The target is bacterial deoxyuridine 5'-triphosphate nucleotidohydrolase.

Target sequence: MSVVQIKRLTATAKLPTYGSEHAAGMDLHADIPFPLTIAPGQRALIPTGIAMAIEPGFALLICPRSGLSLKSGITVHNGPGVIDADYRGPIGVILHNTTEDSFFEVVPGDRIAQGVLTPVFRAIFEEADALEETVRGTGGFGSTGVGKAA

Starting binder sequence: SQAEKELRLAEMVAEMKKLDAASLKLQQKKLALKKSDKAEDPGTKKEIADLKATIDEIEDEHARIMAAYIKLLASN

In silico complex, binder last:
């Protein structure tokens, strides 16, 4: 459990909500002064009207909503966006309409993305001349059982 | 001041609304040309390209105003 201080930057901003008891993501809402249309193939920056103080050791991931992706072809262009613990600026979502011929309307208050609050760790790097072999080895990208170089 | 901030925000909203209406109209025209029997004609291809260029300019200006709007909302 992490306590996040949140500031509404406008009177119309909505606080994020978790849609169910076990939801991993909080819904982020559009805080826009009028409906916006995203044309086929286009992107738009949609403000949420909020800023957060995320606890050190955590990050907020801005992820697409699966229903929006499946039904309307809408994704988060740079998804997942990563909000660092020391960021205090306004949170915005870049929506991308991936369709060839459908216009998408964002209405004030719409749920446009989900935010996932996650613990993160800083790596401490120890440079090595060689890495220990594993069964997977260099067999990433959907490979199975591949791998030993020597 | 707060009154100056509110006036500035309202001007940005009005301008964004005008840009959105103009962009939507051109996008609809571009889509119709792409679906027409003459879509592969050199003149039609040029018209589509010209529309795309104008749409891109409008969308870029909208994005600049939206970014300024967000920044002004977050100020003070």
């Amino acid at each position: 459990m992490s306590v996040v201080q949140i500031k509404r930057l406008t009177a119309t901003a909505k606080l994020p909500t978790y849609g169910s008891e076990h939801a991993a993501g909080m819904d982020l809402h559009a805080d826009i002064p009028f409906p916006l249309t995203i044309a086929p193939g286009q992107r738009a920056l949609i403000p949420t009207g909020i800023a957060m103080a995320i606890e050190p050791g955590f990050a907020l991931l801005i992820c697409p909503r699966s229903g929006l992706s499946l039904k309307s072809g809408i994704t988060v262009h740079n998804g997942p966006g990563v909000i660092d613990a020391d960021y205090r600026g306004p949170i915005g979502v870049i929506l991308h309409n991936t369709t060839e011929d459908s216009f998408f309307e964002v209405v004030p208050g719409d749920r446009i993305a989900q935010g996932v609050l996650t613990p993160v760790f800083r790596a401490i790097f120890e440079e090595a001349d060689a890495l220990e072999e594993t069964v997977r080895g260099t067999g990433g990208f959907g490979s199975t059982g591949v791998g030993k170089a020597a | 001041s707060q009154a100056e901030k509110e006036l500035r925000l309202a001007e940005m909203v009005a301008e964004m609304k005008k840009l959105d209406a103009a962009s939507l109209k051109l996008q609809q025209k571009k889509l119709a040309l792409k679906k027409s029997d003459k879509a592969e004609d050199p003149g039609t291809k040029k018209e589509i390209a010209d529309l795309k260029a104008t749409i891109d300019e409008i969308e870029d200006e909208h994005a600049r105003i939206m970014a300024a709007y967000i920044k002004l909302l977050a100020s003070n």

All structures and effects on binding are computed rather than measured, with each outcome reflecting how a structure prediction model rates the interface.

## Trial 1: V13I

Q: The starting minibinder is the first template. What does V13I, in its first helix, do to predicted affinity?

A: Predicted affinity stays about the same. Valine and isoleucine both rest against P33 and F34 in a target loop, so the extra carbon finds no new partner. The template keeps V13.

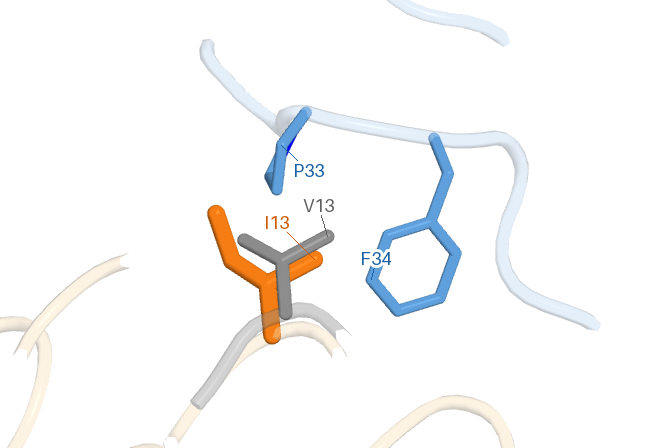
V13I beside target P33 and F34, with the old side chain in gray, the new one in orange and target residues in blue. Here and below, any dashes link polar atoms that lie close in one sampled model; the text goes by what most predictions agree on, which may be fewer bonds.

## Trial 2: D20H

Q: How does D20H, further along helix 1, compare with the template?

A: It is far superior by the score. Aspartate only grazes target F34, P35 and T37, whereas histidine packs against F34, L36 and T37 and forms a hydrogen bond to the T37 backbone. Binder L24 also gains contact with target T37. The ring probably suits this spot because it can both cover nonpolar surface and satisfy a backbone group on the strand. D20H enters the template.

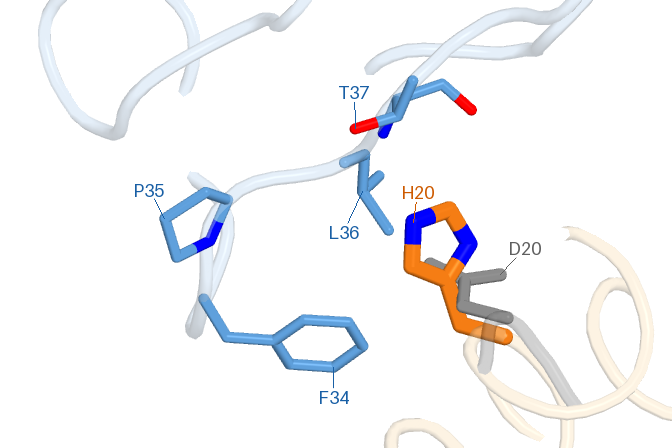
D20H with target F34, P35, L36 and T37.

## Trial 3: L24F/M66H

Q: What happens when L24F/M66H puts a new ring on each helix?

A: Predicted affinity falls sharply. F24 touches the same target residues as leucine, T37 and F103. In helix 2, histidine trades methionine's contact with target P47 for one with L45, and binder Y69 loses target P33. A polar ring may be a poor replacement for a flexible, nonpolar chain on this patch, but neither substitution is tested alone. Both are dropped.

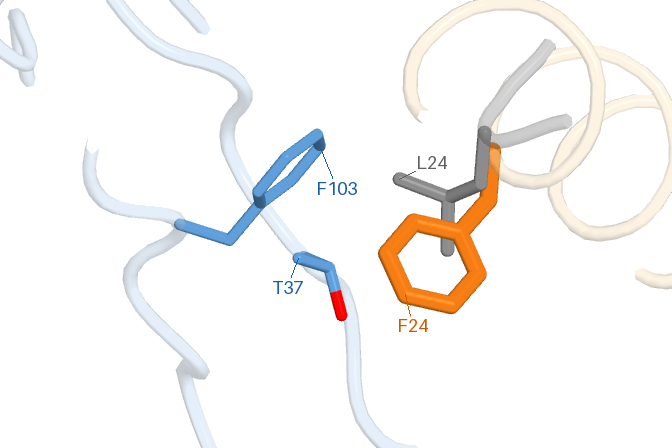
L24F with target T37 and F103.

## Trial 4: Q27T/L31P

Q: How does the helix 1 pair Q27T/L31P fare?

A: The variant is far inferior by the score, and the template stands. T27 retains target A39 and F103 but lacks glutamine's reach to Q42. P31 gives up leucine's contacts with target D101 and F103, and the salt bridge from binder K35 to D101 disappears, although binder M66 picks up target L45. Proline lacks the backbone NH that a helix uses for hydrogen bonding, making it the likelier culprit, though threonine may contribute.

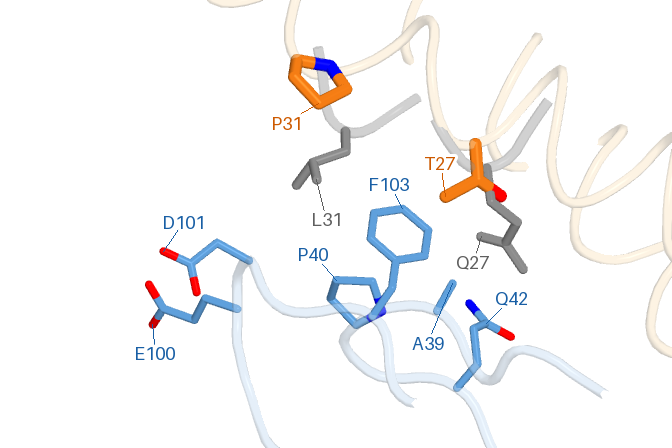
Q27T/L31P with target A39, P40, Q42, E100, D101 and F103.

## Trial 5: K30H

Q: Does K30H in helix 1 change predicted affinity?

A: Not appreciably. Lysine only brushes target Q42, and histidine makes no lasting contact with the target, so there seems to be little at stake in the exchange. K30 stays.

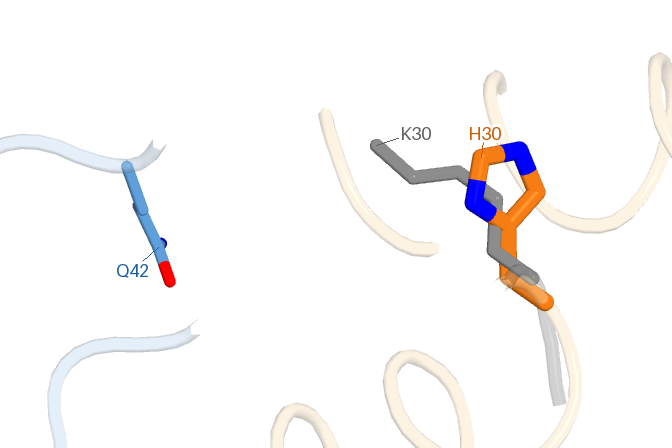
K30H near target Q42.

## Trial 6: I70W

Q: What follows from I70W, which enlarges a nonpolar side chain in helix 2?

A: Predicted affinity falls. Isoleucine sits against target P47 and P90, and tryptophan keeps both while adding L45, I91 and G92. The contacts alone do not explain the decline, though the bulky, rigid ring may fit awkwardly against these strands. The template retains I70.

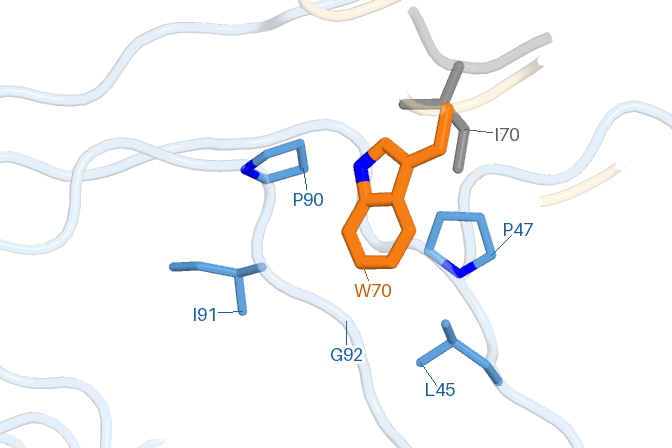
I70W with target L45, P47, P90, I91 and G92.

## Trial 7: L24H/L73D

Q: L24H/L73D makes a leucine position on each helix polar. How does it rank?

A: It is inferior by the score. H24 still lies against target T37 and F103, and both it and binder H20 gain hydrogen bonds to T37. D73, like leucine, touches target T10. However, binder L31 loses target F103, and binder K35 loses its salt bridge to target D101. These losses, or the cost of stripping water from aspartate, may outweigh the new bonds. Neither substitution is kept.

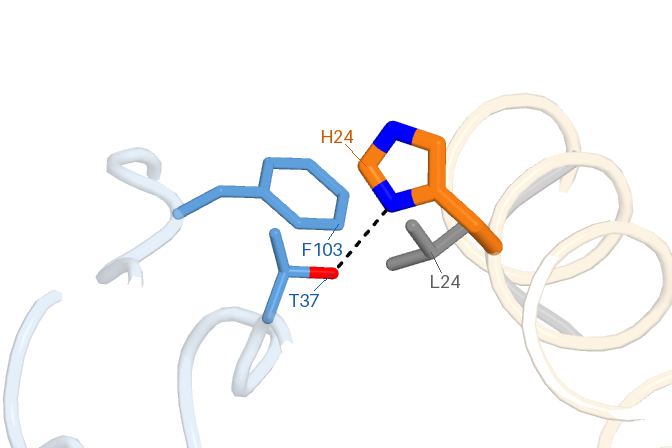
L24H with target T37 and F103.

## Trial 8: H20S

Q: What is the effect of H20S in helix 1?

A: Predicted affinity falls steeply. Serine scarcely reaches target F34 and L36, giving up histidine's close packing and its hydrogen bond to the target T37 backbone. Since aspartate also does much worse than histidine here, polarity alone appears insufficient, and the position seems to need the ring's reach and surface. H20 remains.

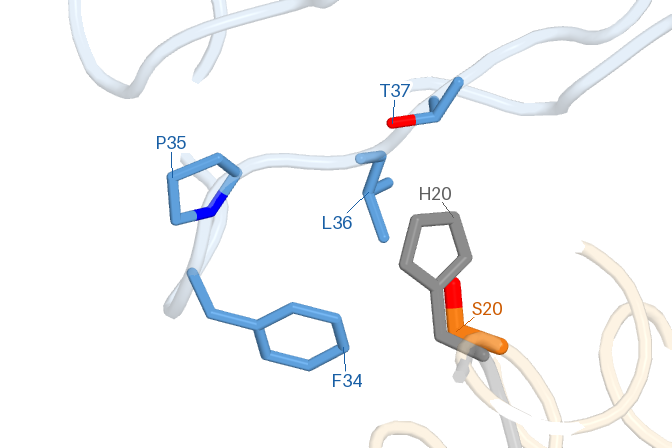
H20S with target F34, P35, L36 and T37.

## Trial 9: L31V

Q: Where does L31V, a shorter side chain late in helix 1, leave the design?

A: It is about level with the template by the score. Valine keeps target F103 and exchanges D101 for P40, while binder K35 gains packing against D101. A smaller nonpolar residue thus appears tolerable here, but it offers no clear advantage and L31 stays.

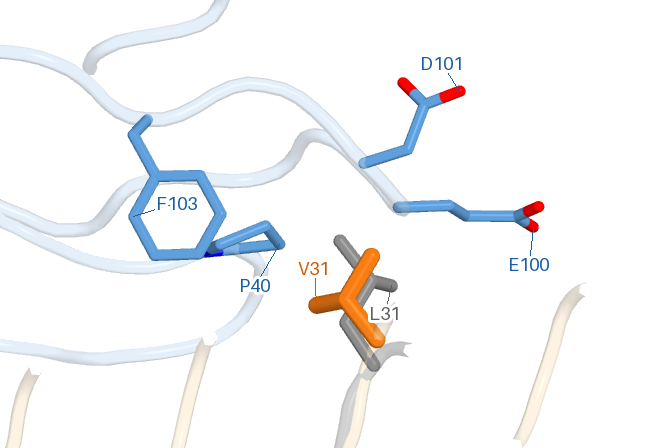
L31V with target P40, E100, D101 and F103.

## Trial 10: H62T

Q: How does predicted affinity respond to H62T in helix 2?

A: It hardly moves. Histidine skims target F34 and L36, and threonine has no consistent partner. Contacts from binder V13 to target F34 and from binder Q27 to target F103 also lapse, without evident cost. The template is unchanged.

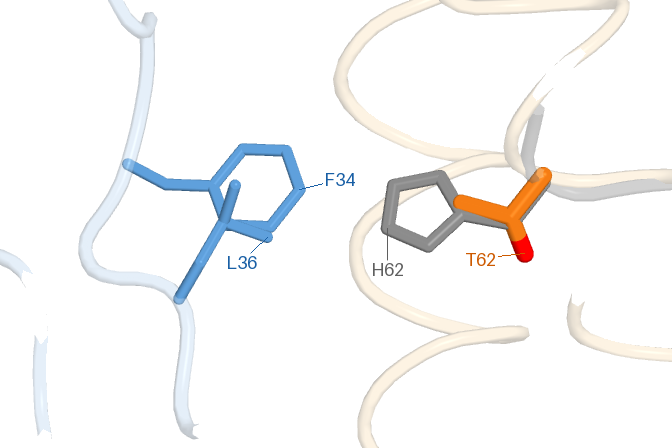
H62T near target F34 and L36.

## Trial 11: I70M

Q: What does I70M do in helix 2?

A: Predicted affinity rises. Methionine preserves isoleucine's contacts with target P47 and P90 and extends to L45, which binder M66 now touches too. Tryptophan also reaches L45 yet fares worse, so the benefit probably depends on a slender, flexible chain that can adapt to this nonpolar surface. I70M joins D20H in the template.

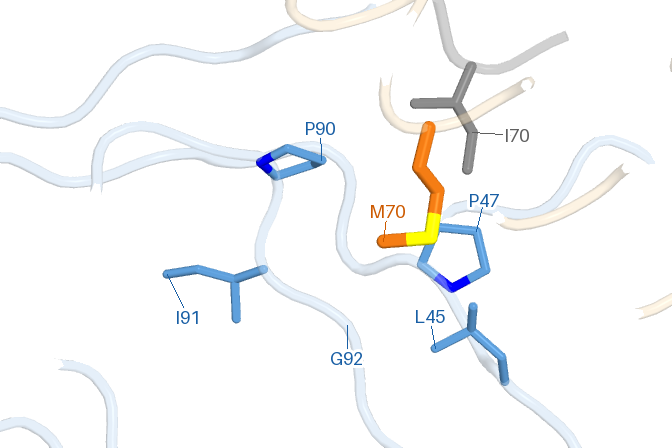
I70M with target L45, P47, P90, I91 and G92.

## Trial 12: L73A

Q: How does L73A, near the end of helix 2, compare?

A: Alanine is inferior by the score. Leucine leans on T10 in a target loop, whereas alanine makes only glancing contact with L9 and T10. The lost packing is the likely cause, suggesting that this end of the helix contributes to the interface. L73 is retained.

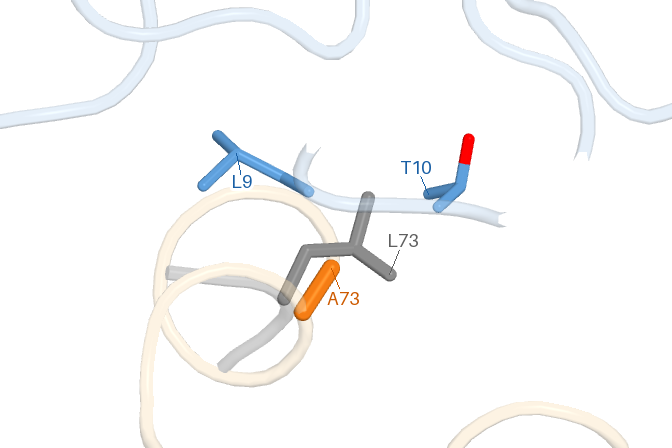
L73A with target L9 and T10.

## Trial 13: Q27S/E59D

Q: Q27S/E59D shortens a polar side chain on each helix. What results?

A: Predicted affinity rises. S27 keeps target F103 but relinquishes glutamine's contacts with A39 and Q42. D59 forms a hydrogen bond to target Q42, which glutamate only grazes. Binder D56 also gains a hydrogen bond to Q42, and binder I55 settles against it. Serine may leave room for Q42 to engage helix 2, or aspartate may simply be better placed; the pair does not separate these effects. Both substitutions enter the template.

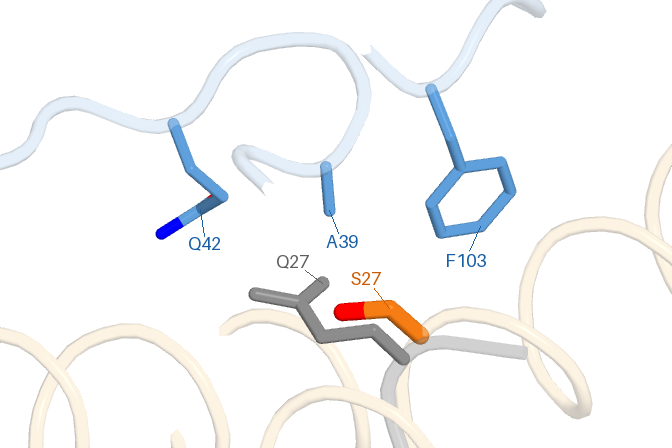
Q27S with target A39, Q42 and F103.

## Trial 14: D59Y/M66Y

Q: What happens with two new tyrosines in helix 2, D59Y/M66Y?

A: The design is far inferior by the score. Y59 loses aspartate's hydrogen bond to target Q42 and merely brushes R43, and the bond from binder D56 to Q42 goes too. Y66 holds target P47, but neither it nor binder M70 retains L45. The large rings appear to disturb both a polar and a nonpolar patch, though their shares of the loss are unknown. The template keeps D59 and M66.

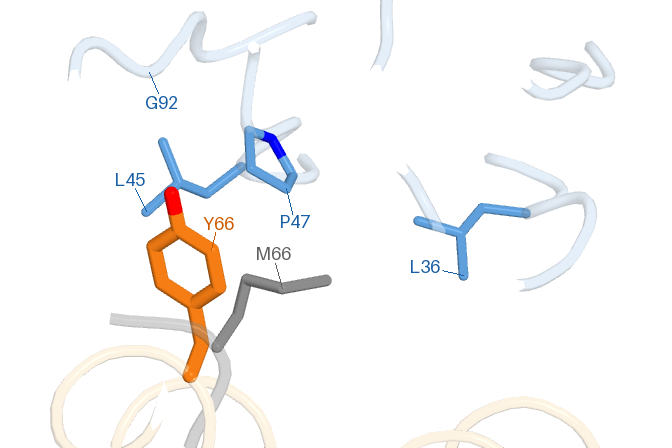
M66Y with target L36, L45, P47 and G92.

## Trial 15: H62M

Q: Does H62M, a nonpolar replacement in helix 2, make a difference?

A: Predicted affinity is essentially unchanged. Histidine lightly touches target F34 and L36, and methionine just skims L36. Binder V13 again loses target F34. Together with the threonine result, this suggests that position 62 is peripheral. H62 stays.

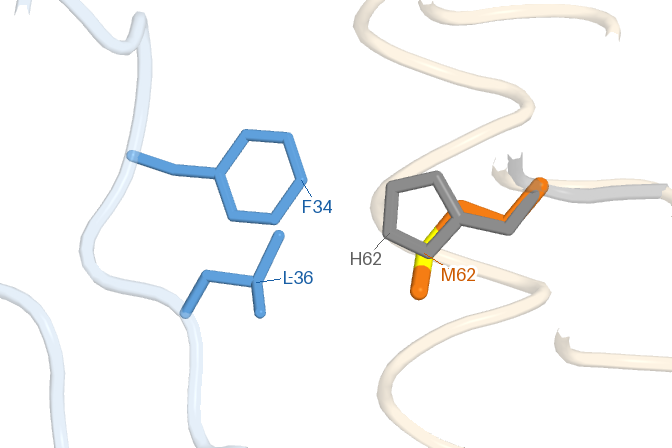
H62M near target F34 and L36.

## Trial 16: M70L/A74I

Q: How does M70L/A74I, toward the end of helix 2, fare?

A: Predicted affinity falls by a wide margin. L70 keeps target P47 but loses methionine's contacts with L45 and P90. I74 touches target L9 and P90, just as alanine does, and binder I55 loses target Q42. Leucine may lack the reach, or the bulkier isoleucine may push the helix away, and neither cause is isolated. The pair is discarded.

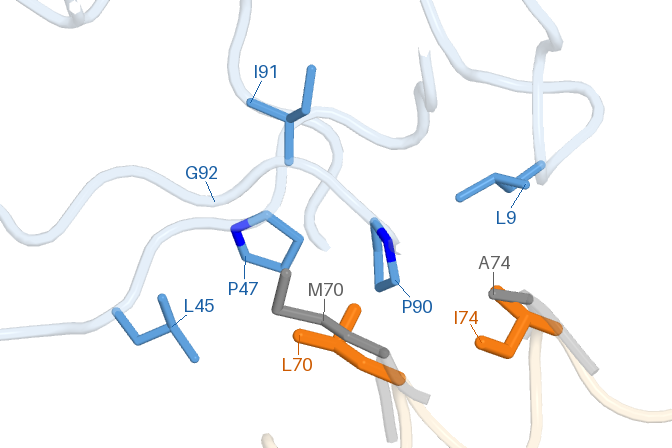
M70L/A74I with target L9, L45, P47, P90, I91 and G92.

## The resulting design

The best design carries D20H/Q27S/E59D/I70M. It is far superior to the start by the score, and its interface is predicted with confidence.

Final sequence: SQAEKELRLAEMVAEMKKLHAASLKLSQKKLALKKSDKAEDPGTKKEIADLKATIDEIDDEHARIMAAYMKLLASN

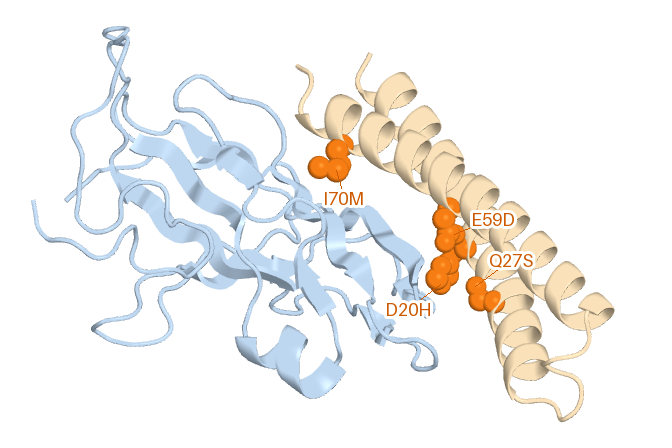
The final complex, with the target in pale blue, the binder in pale orange and the side chains that differ from the start as orange spheres.

On helix 1, the predictions most strongly favor histidine at position 20, covering target F34, L36 and T37 and bonding to the T37 backbone. Around it, binder V13, M16 and K17 meet target F34, while binder L24, S27, Q28 and L31 gather at target F103. Similar aliphatic residues are tolerated at binder positions 13 and 31.

On helix 2, they favor flexible methionine at 70, alongside M66, over the target's L45, P47 and P90 patch, and leucine at 73 against target T10. They also favor the short polar pair of binder S27 and D59, with which target Q42 bonds to binder D56 and D59.

The predictions argue against short side chains at binder positions 20 and 73 and against tryptophan at 70, and show no gain from the substitutions tried at 30 and 62. Less certainly, because the evidence comes from pairs, they discourage proline at 31, rings at 24, 59 and 66, and leucine at 70 combined with isoleucine at 74.